# Designing a minibinder against a bacterial putative addiction module antidote protein

Target sequence: MTLETMPFDIAEHLNTPEEIREFLQEVAATGDESDFIHALSTAARAKGMTEIAKKVGVTRSSLYRSLAKSGNPRFSTIYKVTKALGVKLVVV

Starting binder, 67 residues: GSYAEIYVPKGDVAIEYKGKFYYLDKDDPETGVEALKKSNETELLKALLKVKKLPQKARDAVEKALQ

Here is the predicted structure of the unmutated complex.
Amino acid sequence: MTLETMPFDIAEHLNTPEEIREFLQEVAATGDESDFIHALSTAARAKGMTEIAKKVGVTRSSLYRSLAKSGNPRFSTIYKVTKALGVKLVVV
Amino acid sequence: GSYAEIYVPKGDVAIEYKGKFYYLDKDDPETGVEALKKSNETELLKALLKVKKLPQKARDAVEKALQ
Repeated sequence: MTLETMPFDIAEHLNTPEEIREFLQEVAATGDESDFIHALSTAARAKGMTEIAKKVGVTRSSLYRSLAKSGNPRFSTIYKVTKALGVKLVVV
Repeated sequence: GSYAEIYVPKGDVAIEYKGKFYYLDKDDPETGVEALKKSNETELLKALLKVKKLPQKARDAVEKALQ
């Protein structure tokens, strides 16, 4: 059995707040709830998990786990992550 | 083939594999490596050694676990 790994992490290519915002907007427009939660994980890694976890008030380990595919984050966690990223959730 | 997502953000290692999540802290990777060993994830430990960005401290812990 050969274990394959991801050679490309989108987070490594999100280098500005605008790039992070545009990424999240695209996923929100085209994906489902799970896709958006995963995109928040990618954005948090791009910004820096230490900073985001500190702003959210959790450990890095806890935040990684919450935003993982196997995670089921509370909406309060999702909201705090968006706020820590400097991204606003709006209804239009 | 099996597929693992391995991320190395700022020296941490986050791993998603078969619906499970593993984490190697940049300052204490041994704890997460022990979890991988206890879960019998030998192939995942070997795959970690192929990750070019794997921090040396995590690499040392993984190599020790595979001895």

The site on this putative antidote protein had two main parts. An extended stretch near the target's N terminus, including L3 to M6, paired with the binder's first strand. A largely helical patch, including target R45, R60, S61 and Y64, met side chains from the binder's three strands.

All structures and binding outcomes here were computed, not measured. Each design was made by mutating the current lead, the best binder up to that point.

## Design 1

The mutations were Y to Q at position 3, A to I at position 4 and E to D at position 5. Binder Y3 had touched target E4, A4 had touched target L3 while pairing the backbones, and E5 had contacted target M6 and K69. Predicted recognition deteriorated sharply. No reliable pose emerged, but the bulkier isoleucine or shorter acid may have upset the paired strands.

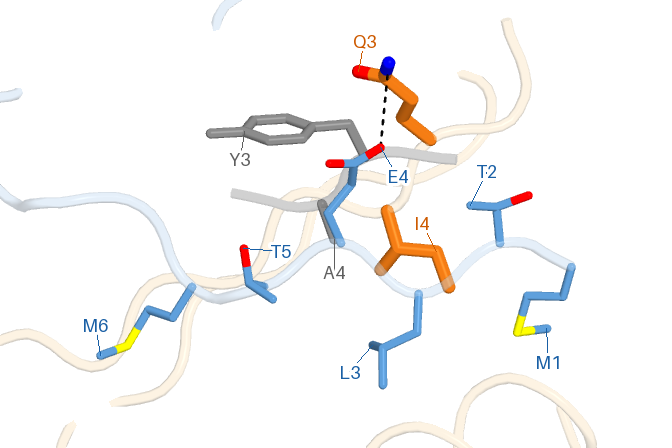
Binder A4I and Y3Q beside target L3 to M6, with old side chains gray, new ones orange and target residues blue. Each close-up shows one of several predicted models, with close polar atoms joined by dashes; the text follows the consensus of the predictions, so the two can differ.

## Design 2

This design changed E to P at position 16, Y to F at position 23 and K to A at position 26. The old residues had lain against target A68 and K69, against S61 and Y64, and near R60, respectively. The variant was predicted to engage far less tightly than the current lead. Its placement was uncertain, although proline, lacking a backbone NH, plausibly disrupted the second strand.

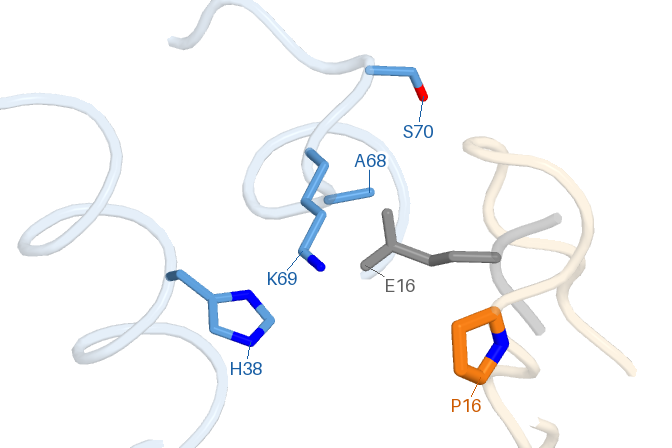
Binder E16P, overlaid on the earlier pose, near target A68, K69 and S70.

## Design 3

Y to V at position 3 and E to I at position 5 replaced residues that had packed against target E4 and M6. Modelled recognition was much poorer, with no dependable pose. One possible cost was binder E5's salt bridge to target K69, which isoleucine cannot form.

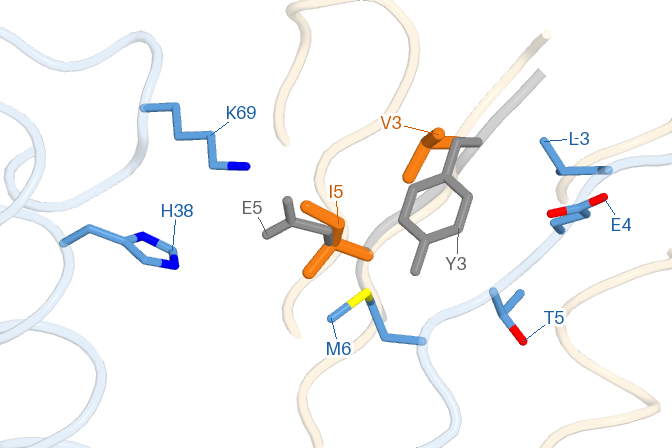
Binder E5I and Y3V, overlaid on the earlier pose, near target E4, M6 and K69.

## Design 4

The mutations were S to E at position 2, K to E at position 10 and Y to L at position 23. Binder S2 had paired with the target's E4 backbone, K10 had lacked a stable contact, and Y23 had touched target S61 and Y64. The combination appeared highly beneficial to predicted binding and became the current lead.

Binder E2 kept the pairing and touched target M1, while L23 retained both of tyrosine's partners. E10 reached target G48 and hydrogen-bonded to the M49 and T50 backbone and the T50 side chain. A carboxylate accepts such bonds well, though any of the mutations could have contributed.

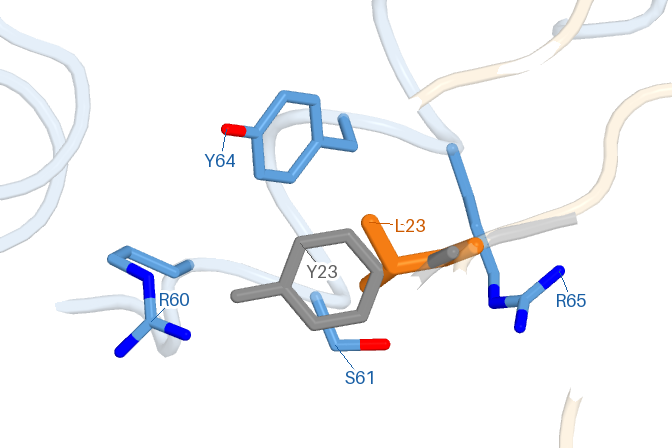
Binder Y23L beside target R60, S61, Y64 and R65.

## Design 5

L to Y at position 23 and L to Y at position 44 replaced one leucine against target S61 and Y64 and another against target L3. Together they greatly lowered predicted affinity. The tyrosines additionally reached target R60 and M1, but backbone bonds to target E4 and M6 disappeared. The larger rings may have displaced the paired strands.

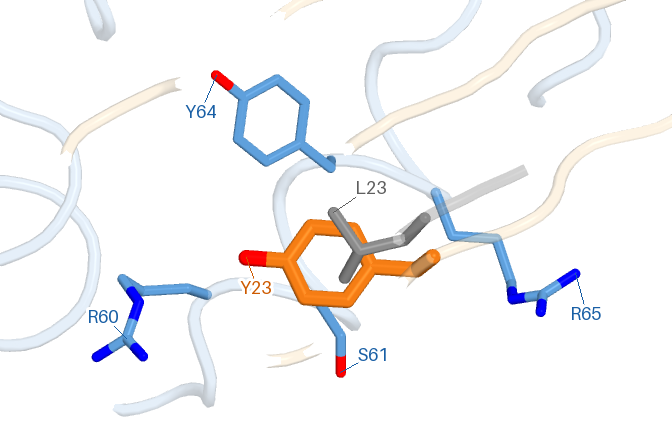
Binder L23Y beside target R60, S61 and Y64.

## Design 6

This design combined E to Q at position 5, G to H at position 19 and L to Q at position 23. Binder E5 had bridged to target K69, G19 had grazed target S70, and L23 had covered target S61 and Y64. It was predicted to stick far worse than the current lead. H19 remained marginal, Q5 lost the salt bridge, and Q23 hydrogen-bonded to target S61 but, like binder A14, stopped packing against Y64. Losing charge pairing and nonpolar cover probably hurt.

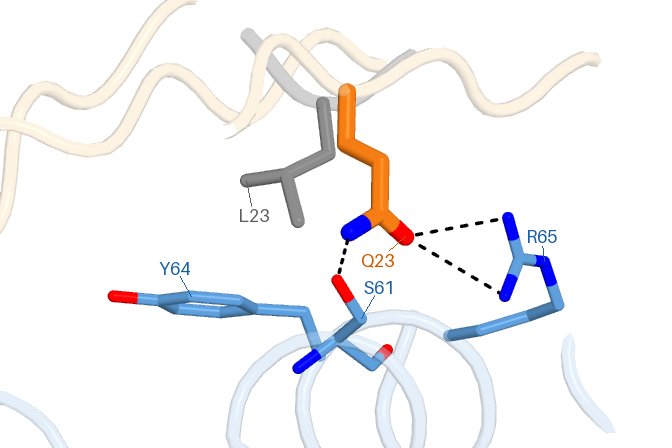
Binder L23Q beside target S61, Y64 and R65.

## Design 7

P to V at position 9 and L to V at position 23 altered two neighbours of target Y64, which had also touched target R45 and S61, respectively. Computed recognition deteriorated greatly. Without a trustworthy pose, contacts could not explain why.

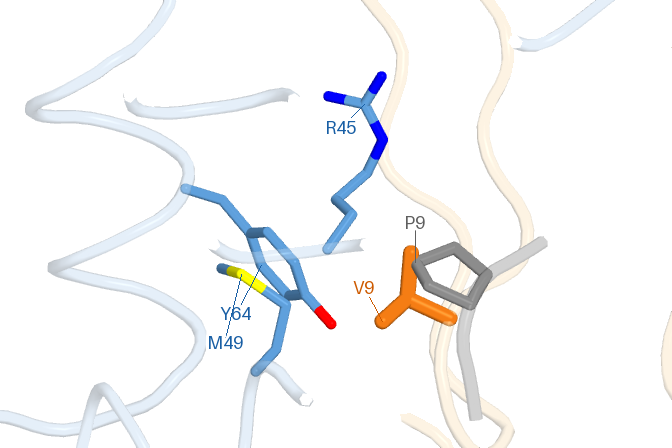
Binder P9V near target R45, M49 and Y64.

## Design 8

The mutations were E to S at position 2, E to Q at position 16 and F to R at position 21. Binder E2 had contacted target M1 and E4, E16 target A68 and K69, and F21 target Y64, R65 and A68. The variant was expected to engage much less tightly than the current lead. No pose was convincing, but removing acids and adding arginine probably suited the basic helical patch poorly.

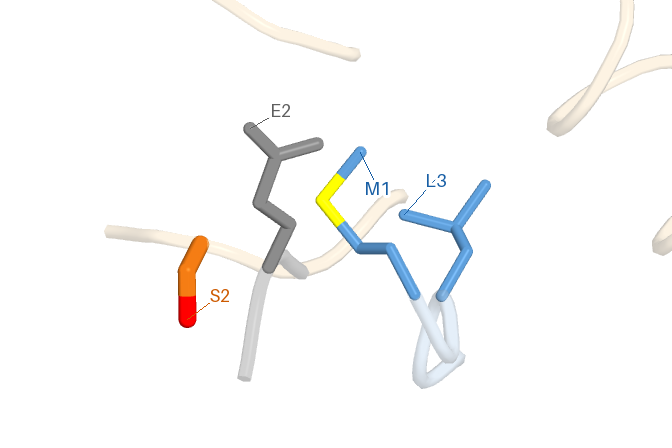
Binder E2S, overlaid on the earlier pose, near target M1 and L3.

## Design 9

P to N at position 9 accompanied K to R at position 26. Binder P9 had rested on target R45 and Y64, and K26 had sat near the like-charged target R60. Predicted recognition was greatly improved, making this the current lead.

N9 hydrogen-bonded to the target backbone at R45 and M49, which proline's side chain cannot do. R26 bonded to target T50 and packed against R60 despite their shared charge. These added polar contacts plausibly explained the joint gain.

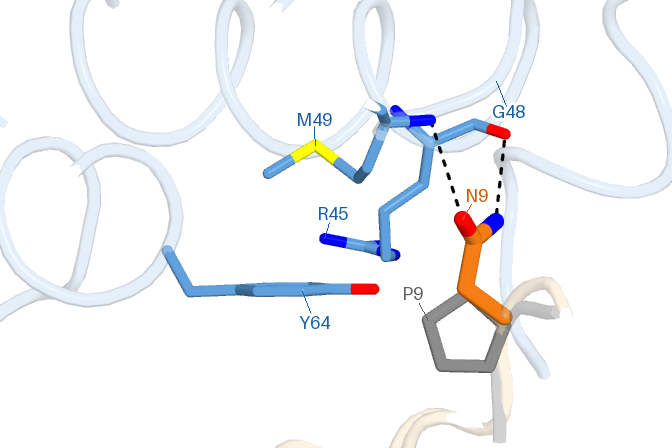
Binder P9N among target R45, G48, M49 and Y64.

## Design 10

G to Q at position 1 and A to L at position 47 enlarged residues that had only brushed the target, the first at T2 and the second at L3 and T5. The pair appeared beneficial to modelled binding and was carried forward. Binder Q1 hydrogen-bonded to target T2 and touched E4, while L47 packed along target L3 to T5. Both probably helped enclose the target's strand.

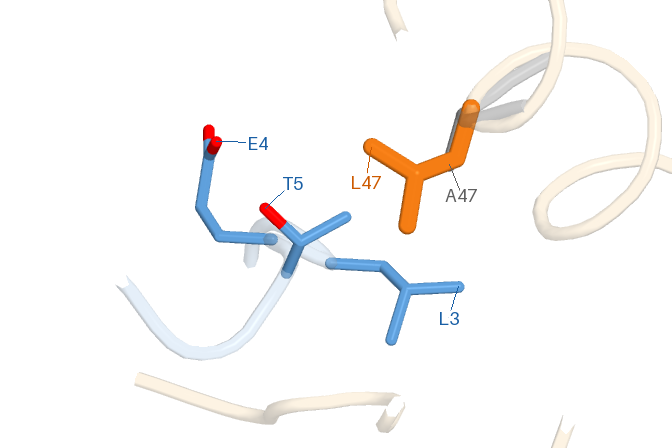
Binder A47L beside target L3, E4 and T5.

## Design 11

The mutations were Y to R at position 7 and N to D at position 9. Binder Y7 had touched target D9 and R45, and N9 had bonded to the target's R45 and M49 backbone. Predicted affinity stayed near baseline, so the current lead stood. R7 formed a salt bridge with target D9, and the new aspartate one with target R45, perhaps offset by lost hydrogen bonds to target M49 and Y64.

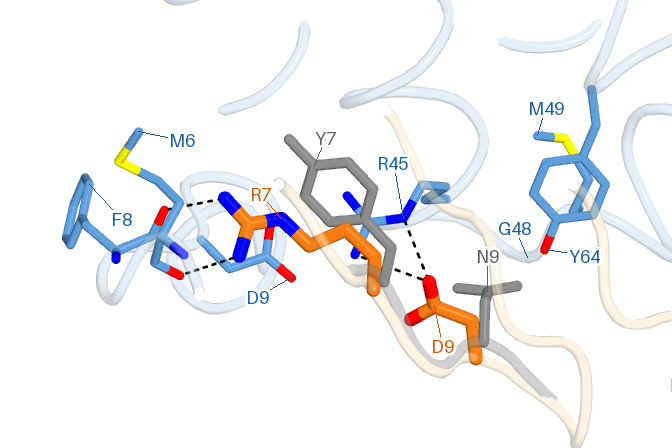
Binder Y7R and N9D near target D9, R45 and M49.

## Design 12

Y to F at position 17 and G to N at position 19 changed residues that had packed against target L3 and grazed target S70. The variant was predicted to stick about as well as the current lead and was not kept. Binder F17 still met target L3, suggesting the hydroxyl was dispensable, and N19 stayed peripheral.

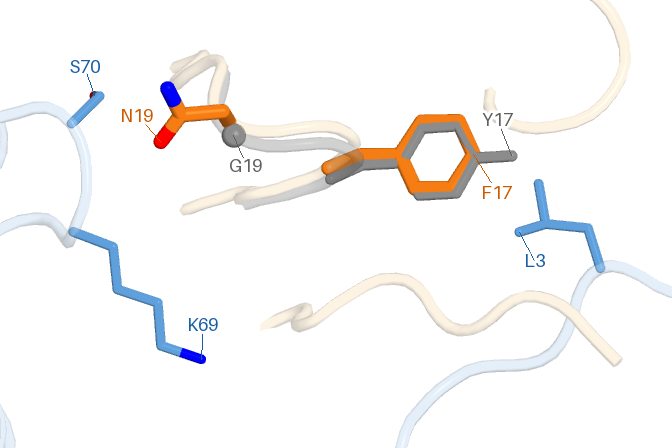
Binder Y17F and G19N near target L3, K69 and S70.

## Design 13

This design changed L to Y at position 23, R to P at position 26 and L to A at position 47. The old residues had contacted target S61 and Y64, T50 and R60, and L3 to T5, respectively. Modelled recognition deteriorated markedly. Binder Y23 kept the same partners, but P26 and A47 hardly reached the target, so both parts of the site probably lost support.

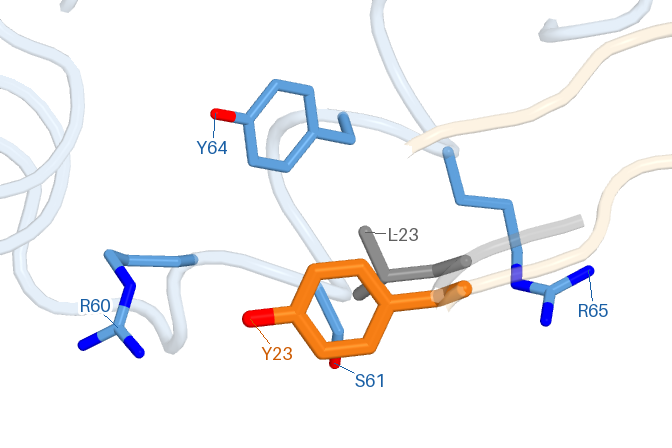
Binder L23Y near target S61, Y64 and R65.

## Design 14

I to L at position 6 came with E to Y at position 43. Binder I6 had rested on target T5, and E43 had skimmed target L3. The variant was predicted to engage far less tightly than the current lead. L6 still met target T5 and Y43 reached target M1, but binder Q1 lost its contacts, suggesting a shift at the end of the paired strands.

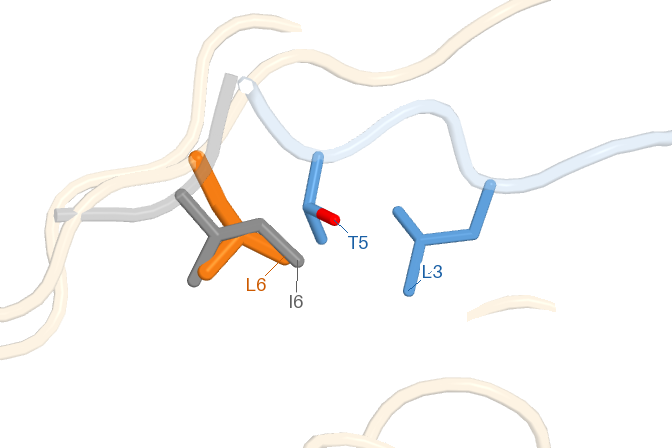
Binder I6L beside target L3 and T5.

## Design 15

The mutations were N to M at position 9 and F to W at position 21. Binder N9 had bonded to target R45 and M49, and F21 had covered target Y64, R65 and A68. Computed recognition was much poorer. W21 kept those partners, whereas M9 lost the hydrogen bonds, and binder D27 lost a salt bridge to target R60. Missing polar contacts or extra bulk could have been responsible.

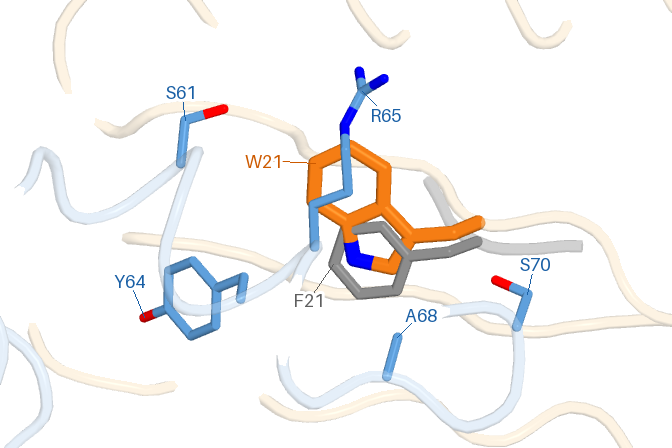
Binder F21W beside target Y64, R65 and A68.

## Design 16

V to T at position 51 and K to R at position 53 altered a loop where V51 had grazed target T5 and K53 had bridged to target E12. They appeared largely inconsequential for predicted binding and were not retained. T51 made no lasting contact and R53 preserved the salt bridge, suggesting either positive side chain served.

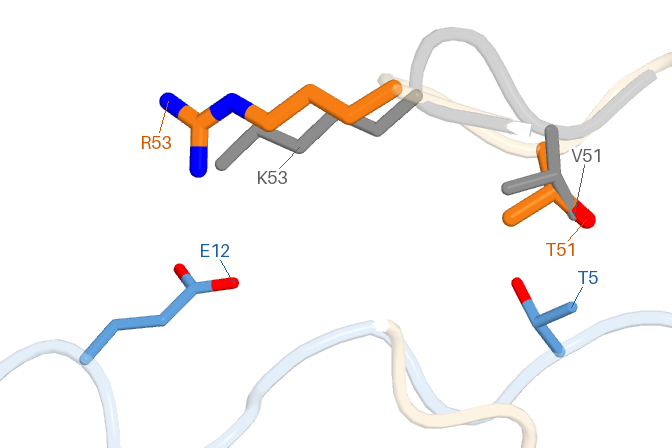
Binder K53R and V51T near target T5 and E12.

## Design 17

Q to M at position 1 accompanied E to R at position 43. Binder Q1 had bonded to target T2 and touched E4, while E43 had skimmed target L3. Expected affinity remained about level, leaving the current lead in place. The methionine kept packing without hydrogen bonds, while R43 touched target L3 and bonded to the target's M1 backbone, possibly compensating.

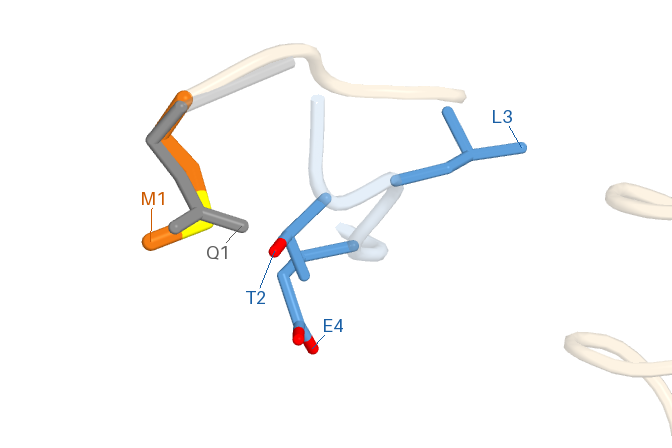
Binder Q1M beside target T2, L3 and E4.

## Design 18

The mutations were A to G at position 4 and E to Q at position 10. Binder A4 had paired with target E4 and M6, and E10 had held target G48 to T50. The variant was predicted to stick much worse than the current lead. Q10 kept its contacts, but G4 lost the backbone bonds, suggesting that flexible glycine loosened the strand.

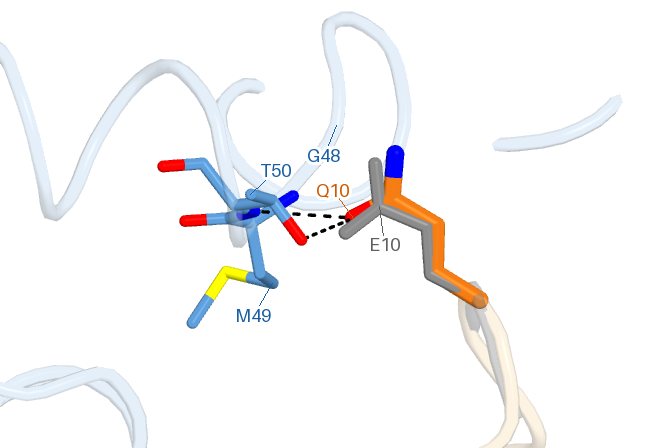
Binder E10Q beside target G48, M49 and T50.

## Design 19

Q to E at position 1 came with E to K at position 5. Binder Q1 had contacted target T2 and E4, and E5 had bridged to target K69. Predicted recognition deteriorated steeply. E1 made no stable contact and K5 only brushed target M6. Repulsion from target E4 and K69, respectively, was a plausible cause.

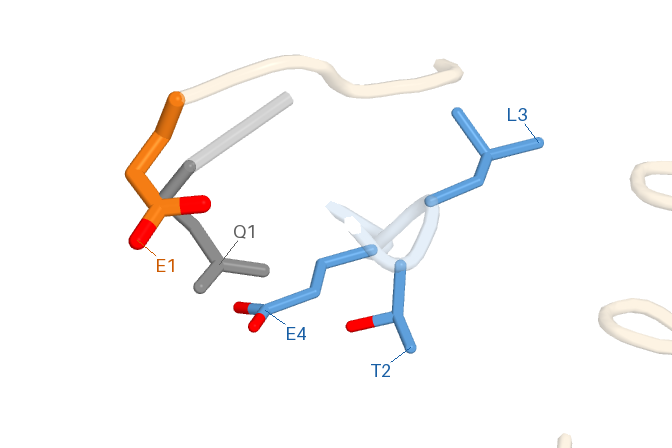
Binder Q1E beside target T2, L3 and E4.

## What the target wanted

Design 10 was the best overall, with far better predicted binding than the start. It carried the mutations of designs 4, 9 and 10, which gave the binder Q1, E2, N9, E10, L23, R26 and L47.

Final sequence: QEYAEIYVNEGDVAIEYKGKFYLLDRDDPETGVEALKKSNETELLKLLLKVKKLPQKARDAVEKALQ

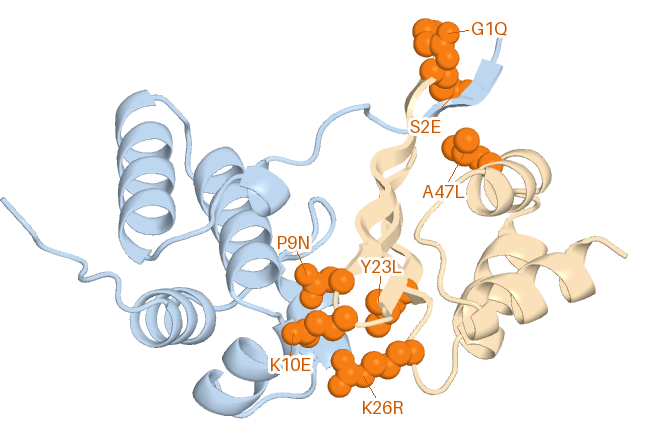
The final complex, with the target pale blue, the binder pale orange and side chains that differ from the start as orange spheres.

Mutations always came in groups, so preferences at single positions remained inferences. Along the target's strand, the predictions favored backbone pairing through binder positions 2 and 4, with alanine at 4. Around it they favored glutamine or methionine at 1, an aromatic ring at 17, and leucines at 44 and 47 against target L3.

On the helical side, they favored short polar asparagine or aspartate at binder position 9, and glutamate at 10 and arginine at 26 to hydrogen-bond with target T50. Phenylalanine at 21 and leucine at 23 suited target Y64. Charges were best complemented by binder acids at 5 for target K69 and at 12, 25 and 27 for target R60, and by a base at 53 for target E12.

The predictions disfavored designs with glycine or isoleucine at binder position 4, a replacement for glutamate at 5, valine or methionine at 9, proline at 16, or a replacement for leucine at 23. Extra side-chain contacts did not appear to make up for lost backbone pairing.